Interviewer: What surface does the binder cover?

Designer: A mostly helical patch on a Mortierellaceae protein containing an Up-regulated during septation protein 1 domain. Two stretches, distant in sequence, present arginines and other polar side chains alongside hydrophobic ones. The structures are computed rather than measured, and whether a substitution helps, harms or maintains binding is likewise a computational prediction.

Interviewer: The target sequence is MSLMQHYLMHPDALDAETDVTMQVMISQAAVDSKGFEVQVPQTVERIKRHHATLNSRIDALTARLSIETKIRDAAQSLLKLHANNKKLARQSSDHLEAANQKVDQVATELWKLSQLAADFQRTLLQHTSGVLALGVVRLEEQGRRERETHAIQLQKARVGRDVEEQL

The starting binder, a nanobody numbered sequentially along its chain, is EVQLLESGGGLVQPGGSLRLSCAASGRTFSFFAIAWFRQAPGKERELVSEIDVSGSAYYADSVKGRFTISRDNSKNTLYLQMNSLKPEDTAVYYCNALTLYGFIIFQYWGQGTLVTVSS

Backbone model:
Amino acid sequence: MSLMQHYLMHPDALDAETDVTMQVMISQAAVDSKGFEVQVPQTVERIKRHHATLNSRIDALTARLSIETKIRDAAQSLLKLHANNKKLARQSSDHLEAANQKVDQVATELWKLSQLAADFQRTLLQHTSGVLALGVVRLEEQGRRERETHAIQLQKARVGRDVEEQL
Amino acid sequence: EVQLLESGGGLVQPGGSLRLSCAASGRTFSFFAIAWFRQAPGKERELVSEIDVSGSAYYADSVKGRFTISRDNSKNTLYLQMNSLKPEDTAVYYCNALTLYGFIIFQYWGQGTLVTVSS
Repeated sequence: MSLMQHYLMHPDALDAETDVTMQVMISQAAVDSKGFEVQVPQTVERIKRHHATLNSRIDALTARLSIETKIRDAAQSLLKLHANNKKLARQSSDHLEAANQKVDQVATELWKLSQLAADFQRTLLQHTSGVLALGVVRLEEQGRRERETHAIQLQKARVGRDVEEQL
Repeated sequence: EVQLLESGGGLVQPGGSLRLSCAASGRTFSFFAIAWFRQAPGKERELVSEIDVSGSAYYADSVKGRFTISRDNSKNTLYLQMNSLKPEDTAVYYCNALTLYGFIIFQYWGQGTLVTVSS
């Protein structure tokens, strides 16, 4: 069972004051997310759109690479079949060279786009981690302020009781 | 460093056409998207159209079929062809670029060019 499944199946384990493992994970995530760039919502939507378009193109190039590889394999088989006929072997060798060049072109473009897609994914993940880290800071500050307000109200009640007793 | 300079704005009658240009200079090889935004008086700036390095284009619903974004990479210039213009297209039009330098996103804005559609 993963740690995520553990916490989702056991809500009581989310008590941050008694769960040292959760406290350590939150602290580590906050440190690791320090300095991540956060983007405004409009920019996030633009990045997501371009990332999705890029992934669709990667899928298309992957399918094309499979097809061009099969064409190259067929051309290689024909070259072997025609090894004993100089005219047919020369023609088959020219076809194999063209097929190899096409495979190389598609593979090179696929590699370039895959590297760019990895950069987009890193940017989006770092943004998400940074926003969540800021969310944790915000919630911890809200909790501190609520405890401080409650302590002030308890102090006011004690002072009011002391005044009433001085009759 | 990246600089964006818009041109081609002006006054045009309803139904008319205009072509905006955005000349980009500096480290433009890192652009992954370049776009046109517009801001009408009293309104928030809105995305009009955007094009990525592969030539894929996006259009806001209000301009689909009337506007065409294009890019001339040899001149580092972005164009917006605006046809069938309406008074509601009146705005300052801004060029905007997003760059990916490593994995860090930078955003650049031009100073804008005014388009007025009026009788």

Its first substitutions are Y to E at position 58, N to Y at position 96 and F to W at position 103. What happens?

Designer: The variant ranks far worse. In the parent sequence, the best design so far, Y58 rests against target R49, N96 hydrogen-bonds to target R46, and F103 lies on target R122 and Q126. The variant has no reliable placement, and no single substitution can be blamed.

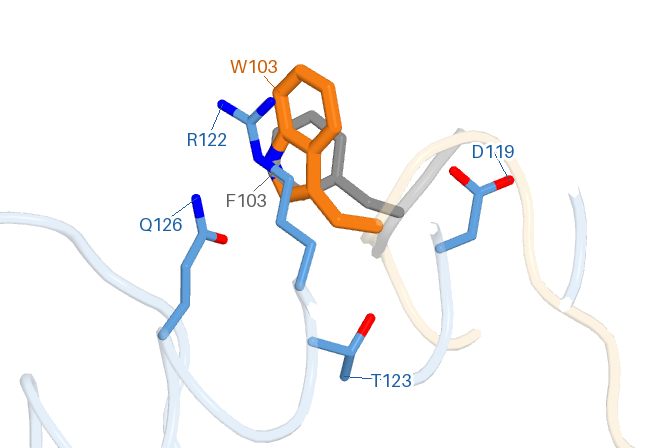
F to W at position 103 near target D119, R122, T123 and Q126, with the old side chain gray, the new orange and the target's residues blue. Only one of the repeated predictions is pictured each time, with dashes for its possible hydrogen bonds; the text follows the consensus of the predictions, so the two can differ.

Interviewer: What about F to E at position 32 with E to Q at position 50?

Designer: It is much less likely to bind, by the model, and its pose is uncertain. F32 in CDR1 touches target H50 and F120, while E50 in CDR2 forms salt bridges with target R46 and R49. Losing either the aromatic ring or that negative charge could be responsible.

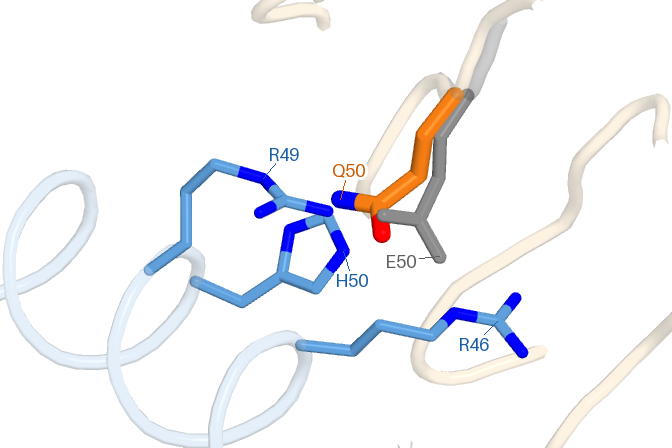
E to Q at position 50, overlaid on the parent's pose, with target R46, R49 and H50.

Interviewer: And S to R at position 56 with I to R at position 105?

Designer: The pair is predicted to be strongly deleterious. S56 only grazes target T53, but I105 in CDR3 nestles against target I47 and T123. No dependable pose emerges, though extra positive charge plausibly suits this arginine-rich surface poorly.

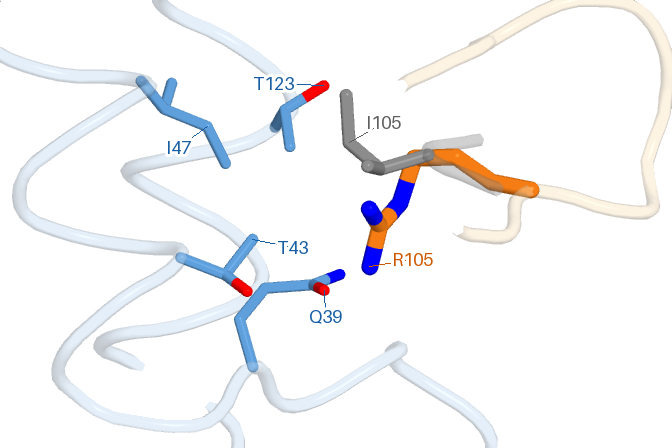
I to R at position 105, overlaid on the parent's pose, with target Q39, T43, I47 and T123.

Interviewer: How do S to P at position 54 and Y to F at position 58 fare?

Designer: They rank about level with the parent sequence, which stays. P54 leans on target R57, which serine only brushes. F58 meets target R49 as tyrosine does, suggesting that the hydroxyl is dispensable.

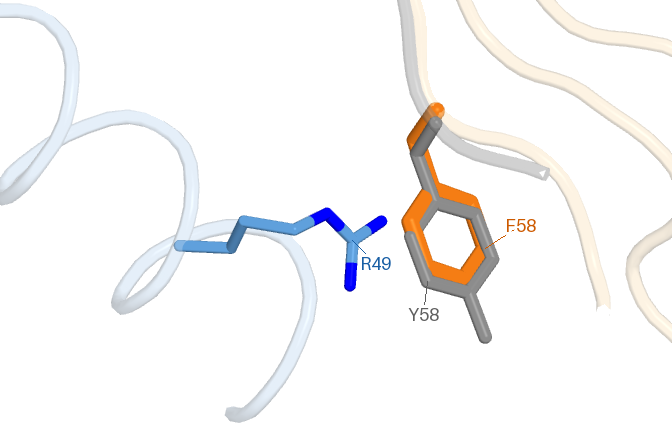
Y to F at position 58 beside target R49.

Interviewer: What does E to R at position 50 do alone?

Designer: It makes a far poorer predicted binder, with no settled pose. A side chain that pairs with target R46 and R49 gives way to one that should repel them. Both this and the earlier glutamine remove the negative charge, which I infer matters here.

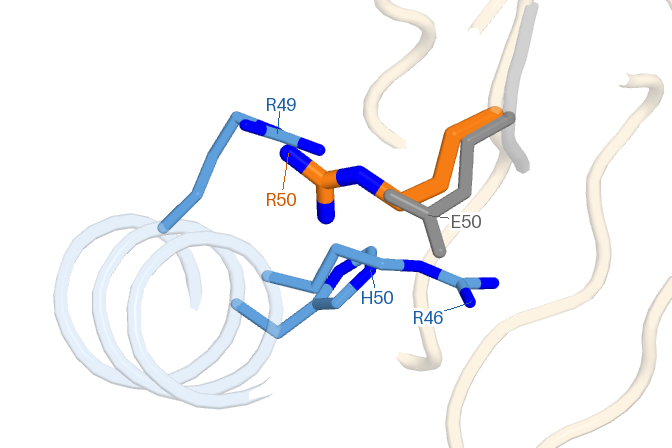
E to R at position 50, overlaid on the parent's pose, with target R46, R49 and H50.

Interviewer: Next comes F to W at position 103 with I to Y at position 105.

Designer: That ranks much worse, and the model cannot place it with confidence. The original CDR3 residues cover target I47, R122, T123 and Q126, with a backbone hydrogen bond from F103 to T123. Larger rings may crowd that fit, but their effects cannot be separated.

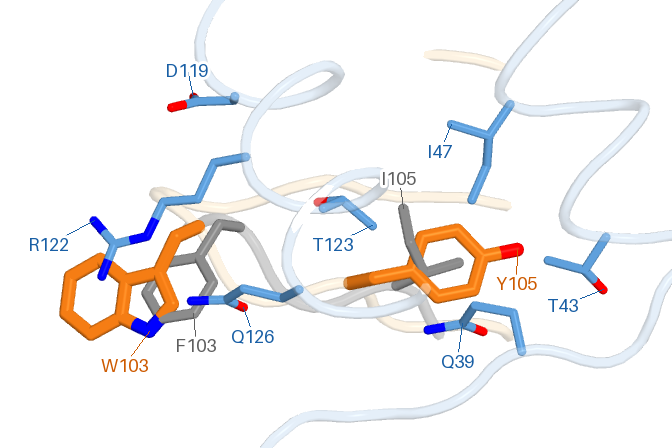
F to W at position 103 and I to Y at position 105, with target residues including I47, R122, T123 and Q126.

Interviewer: And A to L at position 33 with L to M at position 98?

Designer: This is a better predicted binder and becomes the parent sequence. In CDR1, A33 touches target H50, whereas L33 reaches target R46. In CDR3, M98 keeps leucine's contact with R46. Binder D52 gains a hydrogen bond to H50, and binder Q107 one to target T43. E50 loses its close packing and its hydrogen bond to H50 but keeps its salt bridges. Together the substitutions may fit better around the arginine's long stem.

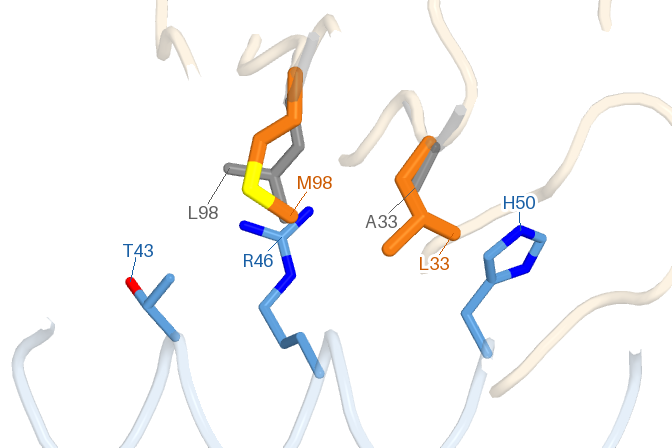
A to L at position 33 and L to M at position 98, with target T43, R46 and H50.

Interviewer: What follows from G to R at position 102?

Designer: It is predicted to be neutral and is not kept. Glycine skims target D119, and although arginine could in principle pair with that acid, it makes no lasting target contact. Neighboring F103 picks up D119 and lets go of target Q126.

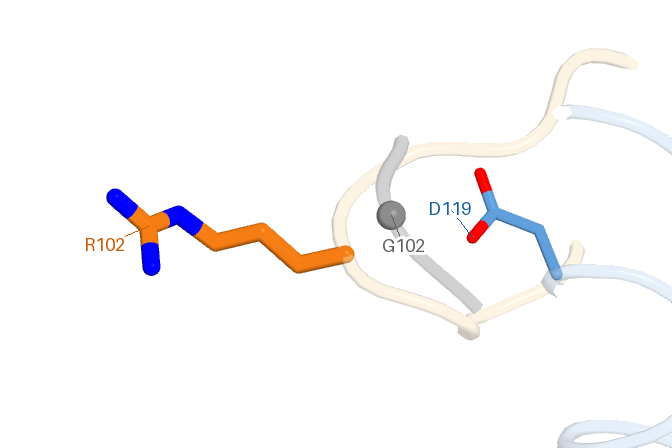
G to R at position 102 near target D119.

Interviewer: How about F to L at position 32 with N to K at position 96?

Designer: The model finds it far less likely to bind and offers no trustworthy pose. The ring against target H50 and F120 is gone, and lysine puts a positive charge where asparagine hydrogen-bonds to target R46. Repulsion is plausible, but the lysine is not isolated.

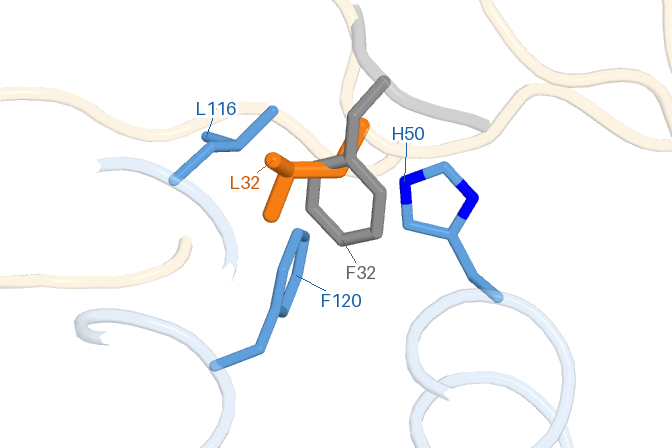
F to L at position 32, overlaid on the parent's pose, with target H50, L116 and F120.

Interviewer: Then S to G at position 54 with L to F at position 100?

Designer: The ranking hardly moves, so the parent sequence stands. Glycine loosens the contact with target R57. In CDR3, F100 keeps leucine's contacts with target D119 and F120 and adds L116, while binder F103 loses its backbone bond to T123. Gains and losses may cancel.

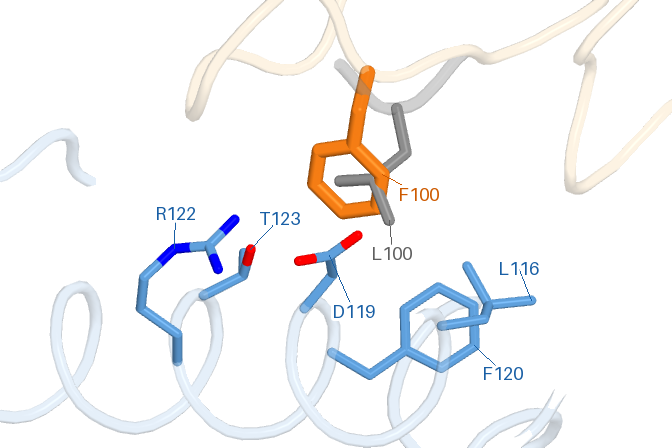
L to F at position 100, with target L116, D119, F120, R122 and T123.

Interviewer: What of Y to W at position 58, L to P at position 100 and I to S at position 105?

Designer: Together they are predicted to be severely deleterious, leaving the pose unresolved. The original residues touch target R49, D119, F120, I47 and T123. Proline could distort CDR3, serine gives up hydrophobic surface, and tryptophan adds bulk. Any of these might contribute.

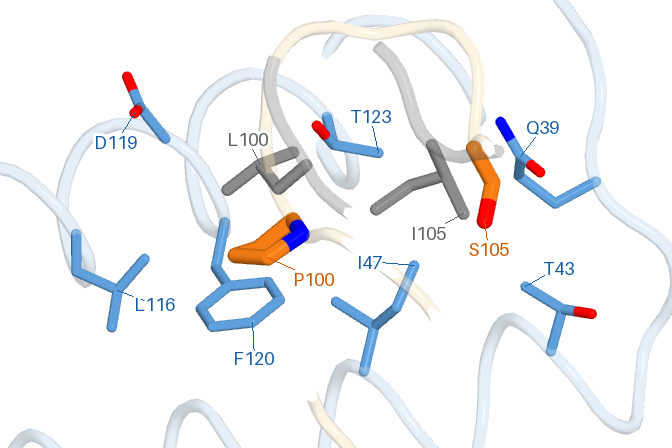
L to P at position 100 and I to S at position 105, with target residues including I47, D119, F120 and T123.

Interviewer: And L to A at position 100 by itself?

Designer: It ranks better and is carried forward. Alanine still touches target D119 and F120. Binder F31 now reaches target K112 and L113, and L33 meets H50, while F32 leaves H50 and F120, and F103 loses its backbone bond to T123. The smaller side chain may let the loops resettle, though the apparent tolerance of phenylalanine argues against simple crowding.

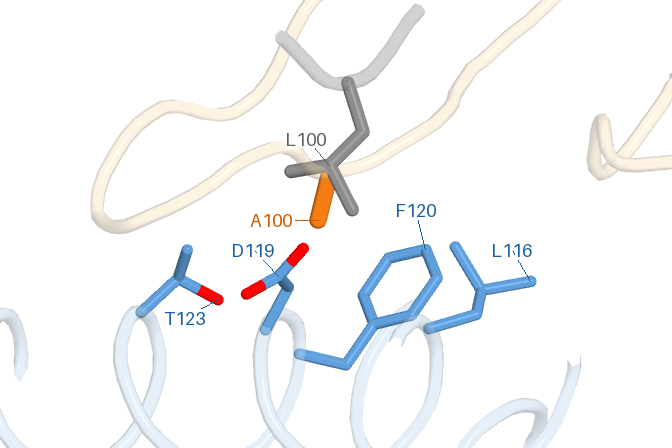
L to A at position 100, with target L116, D119, F120 and T123.

Interviewer: The next round has D to S at position 52, S to V at position 54 and S to V at position 56.

Designer: That combination is more likely to bind, by the model, and becomes the parent sequence. Going in, D52 touches target H50 and hydrogen-bonds to T53. Serine keeps that bond and sits against T53 instead. V54 extends serine's R57 contact to target T53 and L113, the latter released by binder F31, and V56 stays on T53. Added hydrophobic contact in CDR2 may help, but the credit belongs to the set.

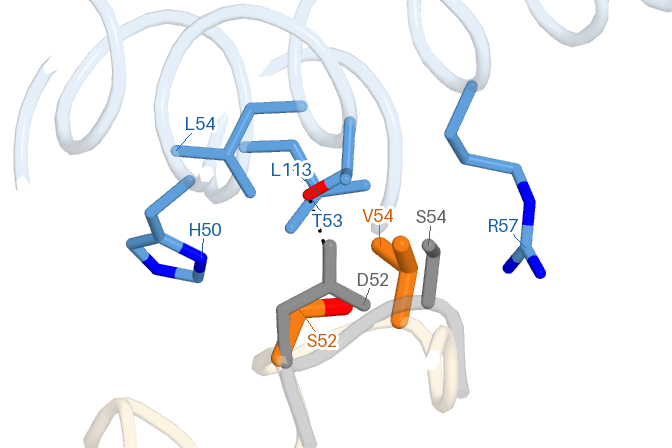
S to V at position 54 and D to S at position 52, with target H50, T53, L54, R57 and L113.

Interviewer: What does M to W at position 98 give?

Designer: A much poorer predicted binder. Tryptophan keeps methionine's contacts with target R46 and I47 and adds H50 and F120. However, binder L33 loses R46, and S52 loses T53, hydrogen bond included. The bulky ring seems to displace other contacts at a site that accepts the slimmer leucine and methionine.

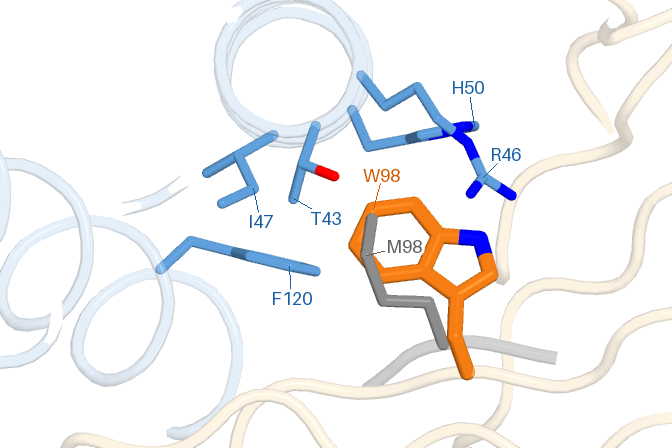
M to W at position 98, with target T43, R46, I47, H50 and F120.

Interviewer: And F to I at position 103?

Designer: Predicted binding is essentially unchanged, so phenylalanine stays. Isoleucine also lies against target R122 and Q126, though without the parent's backbone hydrogen bond to Q126. An aromatic ring appears unnecessary here.

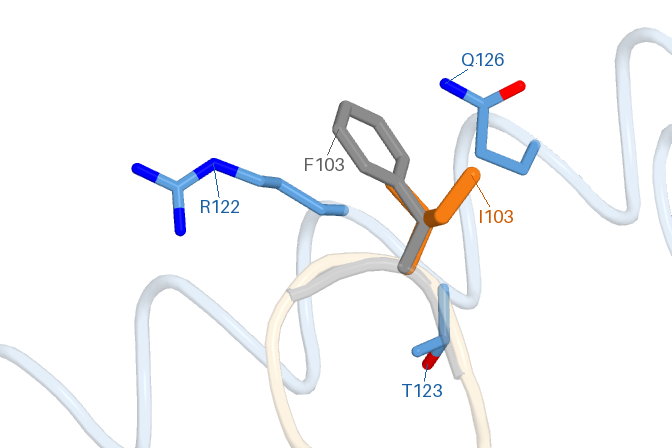
F to I at position 103, with target R122, T123 and Q126.

Interviewer: Which design is best overall?

Designer: The one carrying L33, S52, V54, V56, M98 and A100. It ranks far better than the start, and its interface is confidently predicted.

Its sequence is EVQLLESGGGLVQPGGSLRLSCAASGRTFSFFLIAWFRQAPGKERELVSEISVVGVAYYADSVKGRFTISRDNSKNTLYLQMNSLKPEDTAVYYCNAMTAYGFIIFQYWGQGTLVTVSS

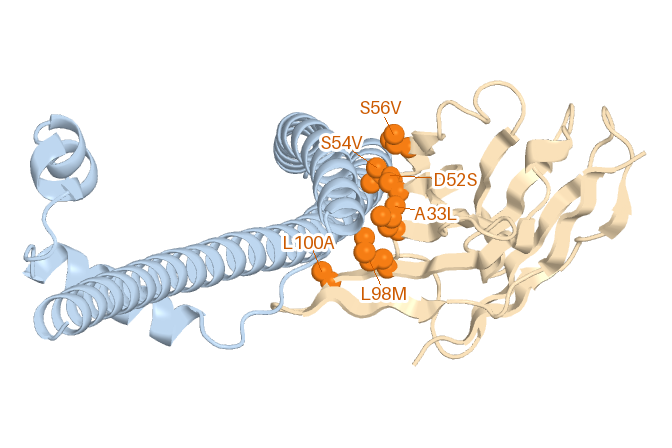
The final complex, with the target pale blue, the binder pale orange and side chains that differ from the start as orange spheres.

Interviewer: So what does this target want from a binder?

Designer: The predictions favor an acid at binder position 50, paired with target R46 and R49. Around R46, they favor the aliphatic L33 and M98, with N96 retained as a hydrogen-bond partner. In CDR2, they prefer a small polar residue at 52 combined with valines at 54 and 56, covering target T53, R57 and L113, while tyrosine or phenylalanine at 58 meets R49. In CDR3, they favor alanine at 100 against target D119 and F120, and accept phenylalanine or isoleucine at 103. I105 stays against target I47, F120 and T123.

The clearest things to avoid are a positive charge at 50 and tryptophan at 98. Replacing F32, N96 or I105 also looks risky, though those substitutions appear only in combinations.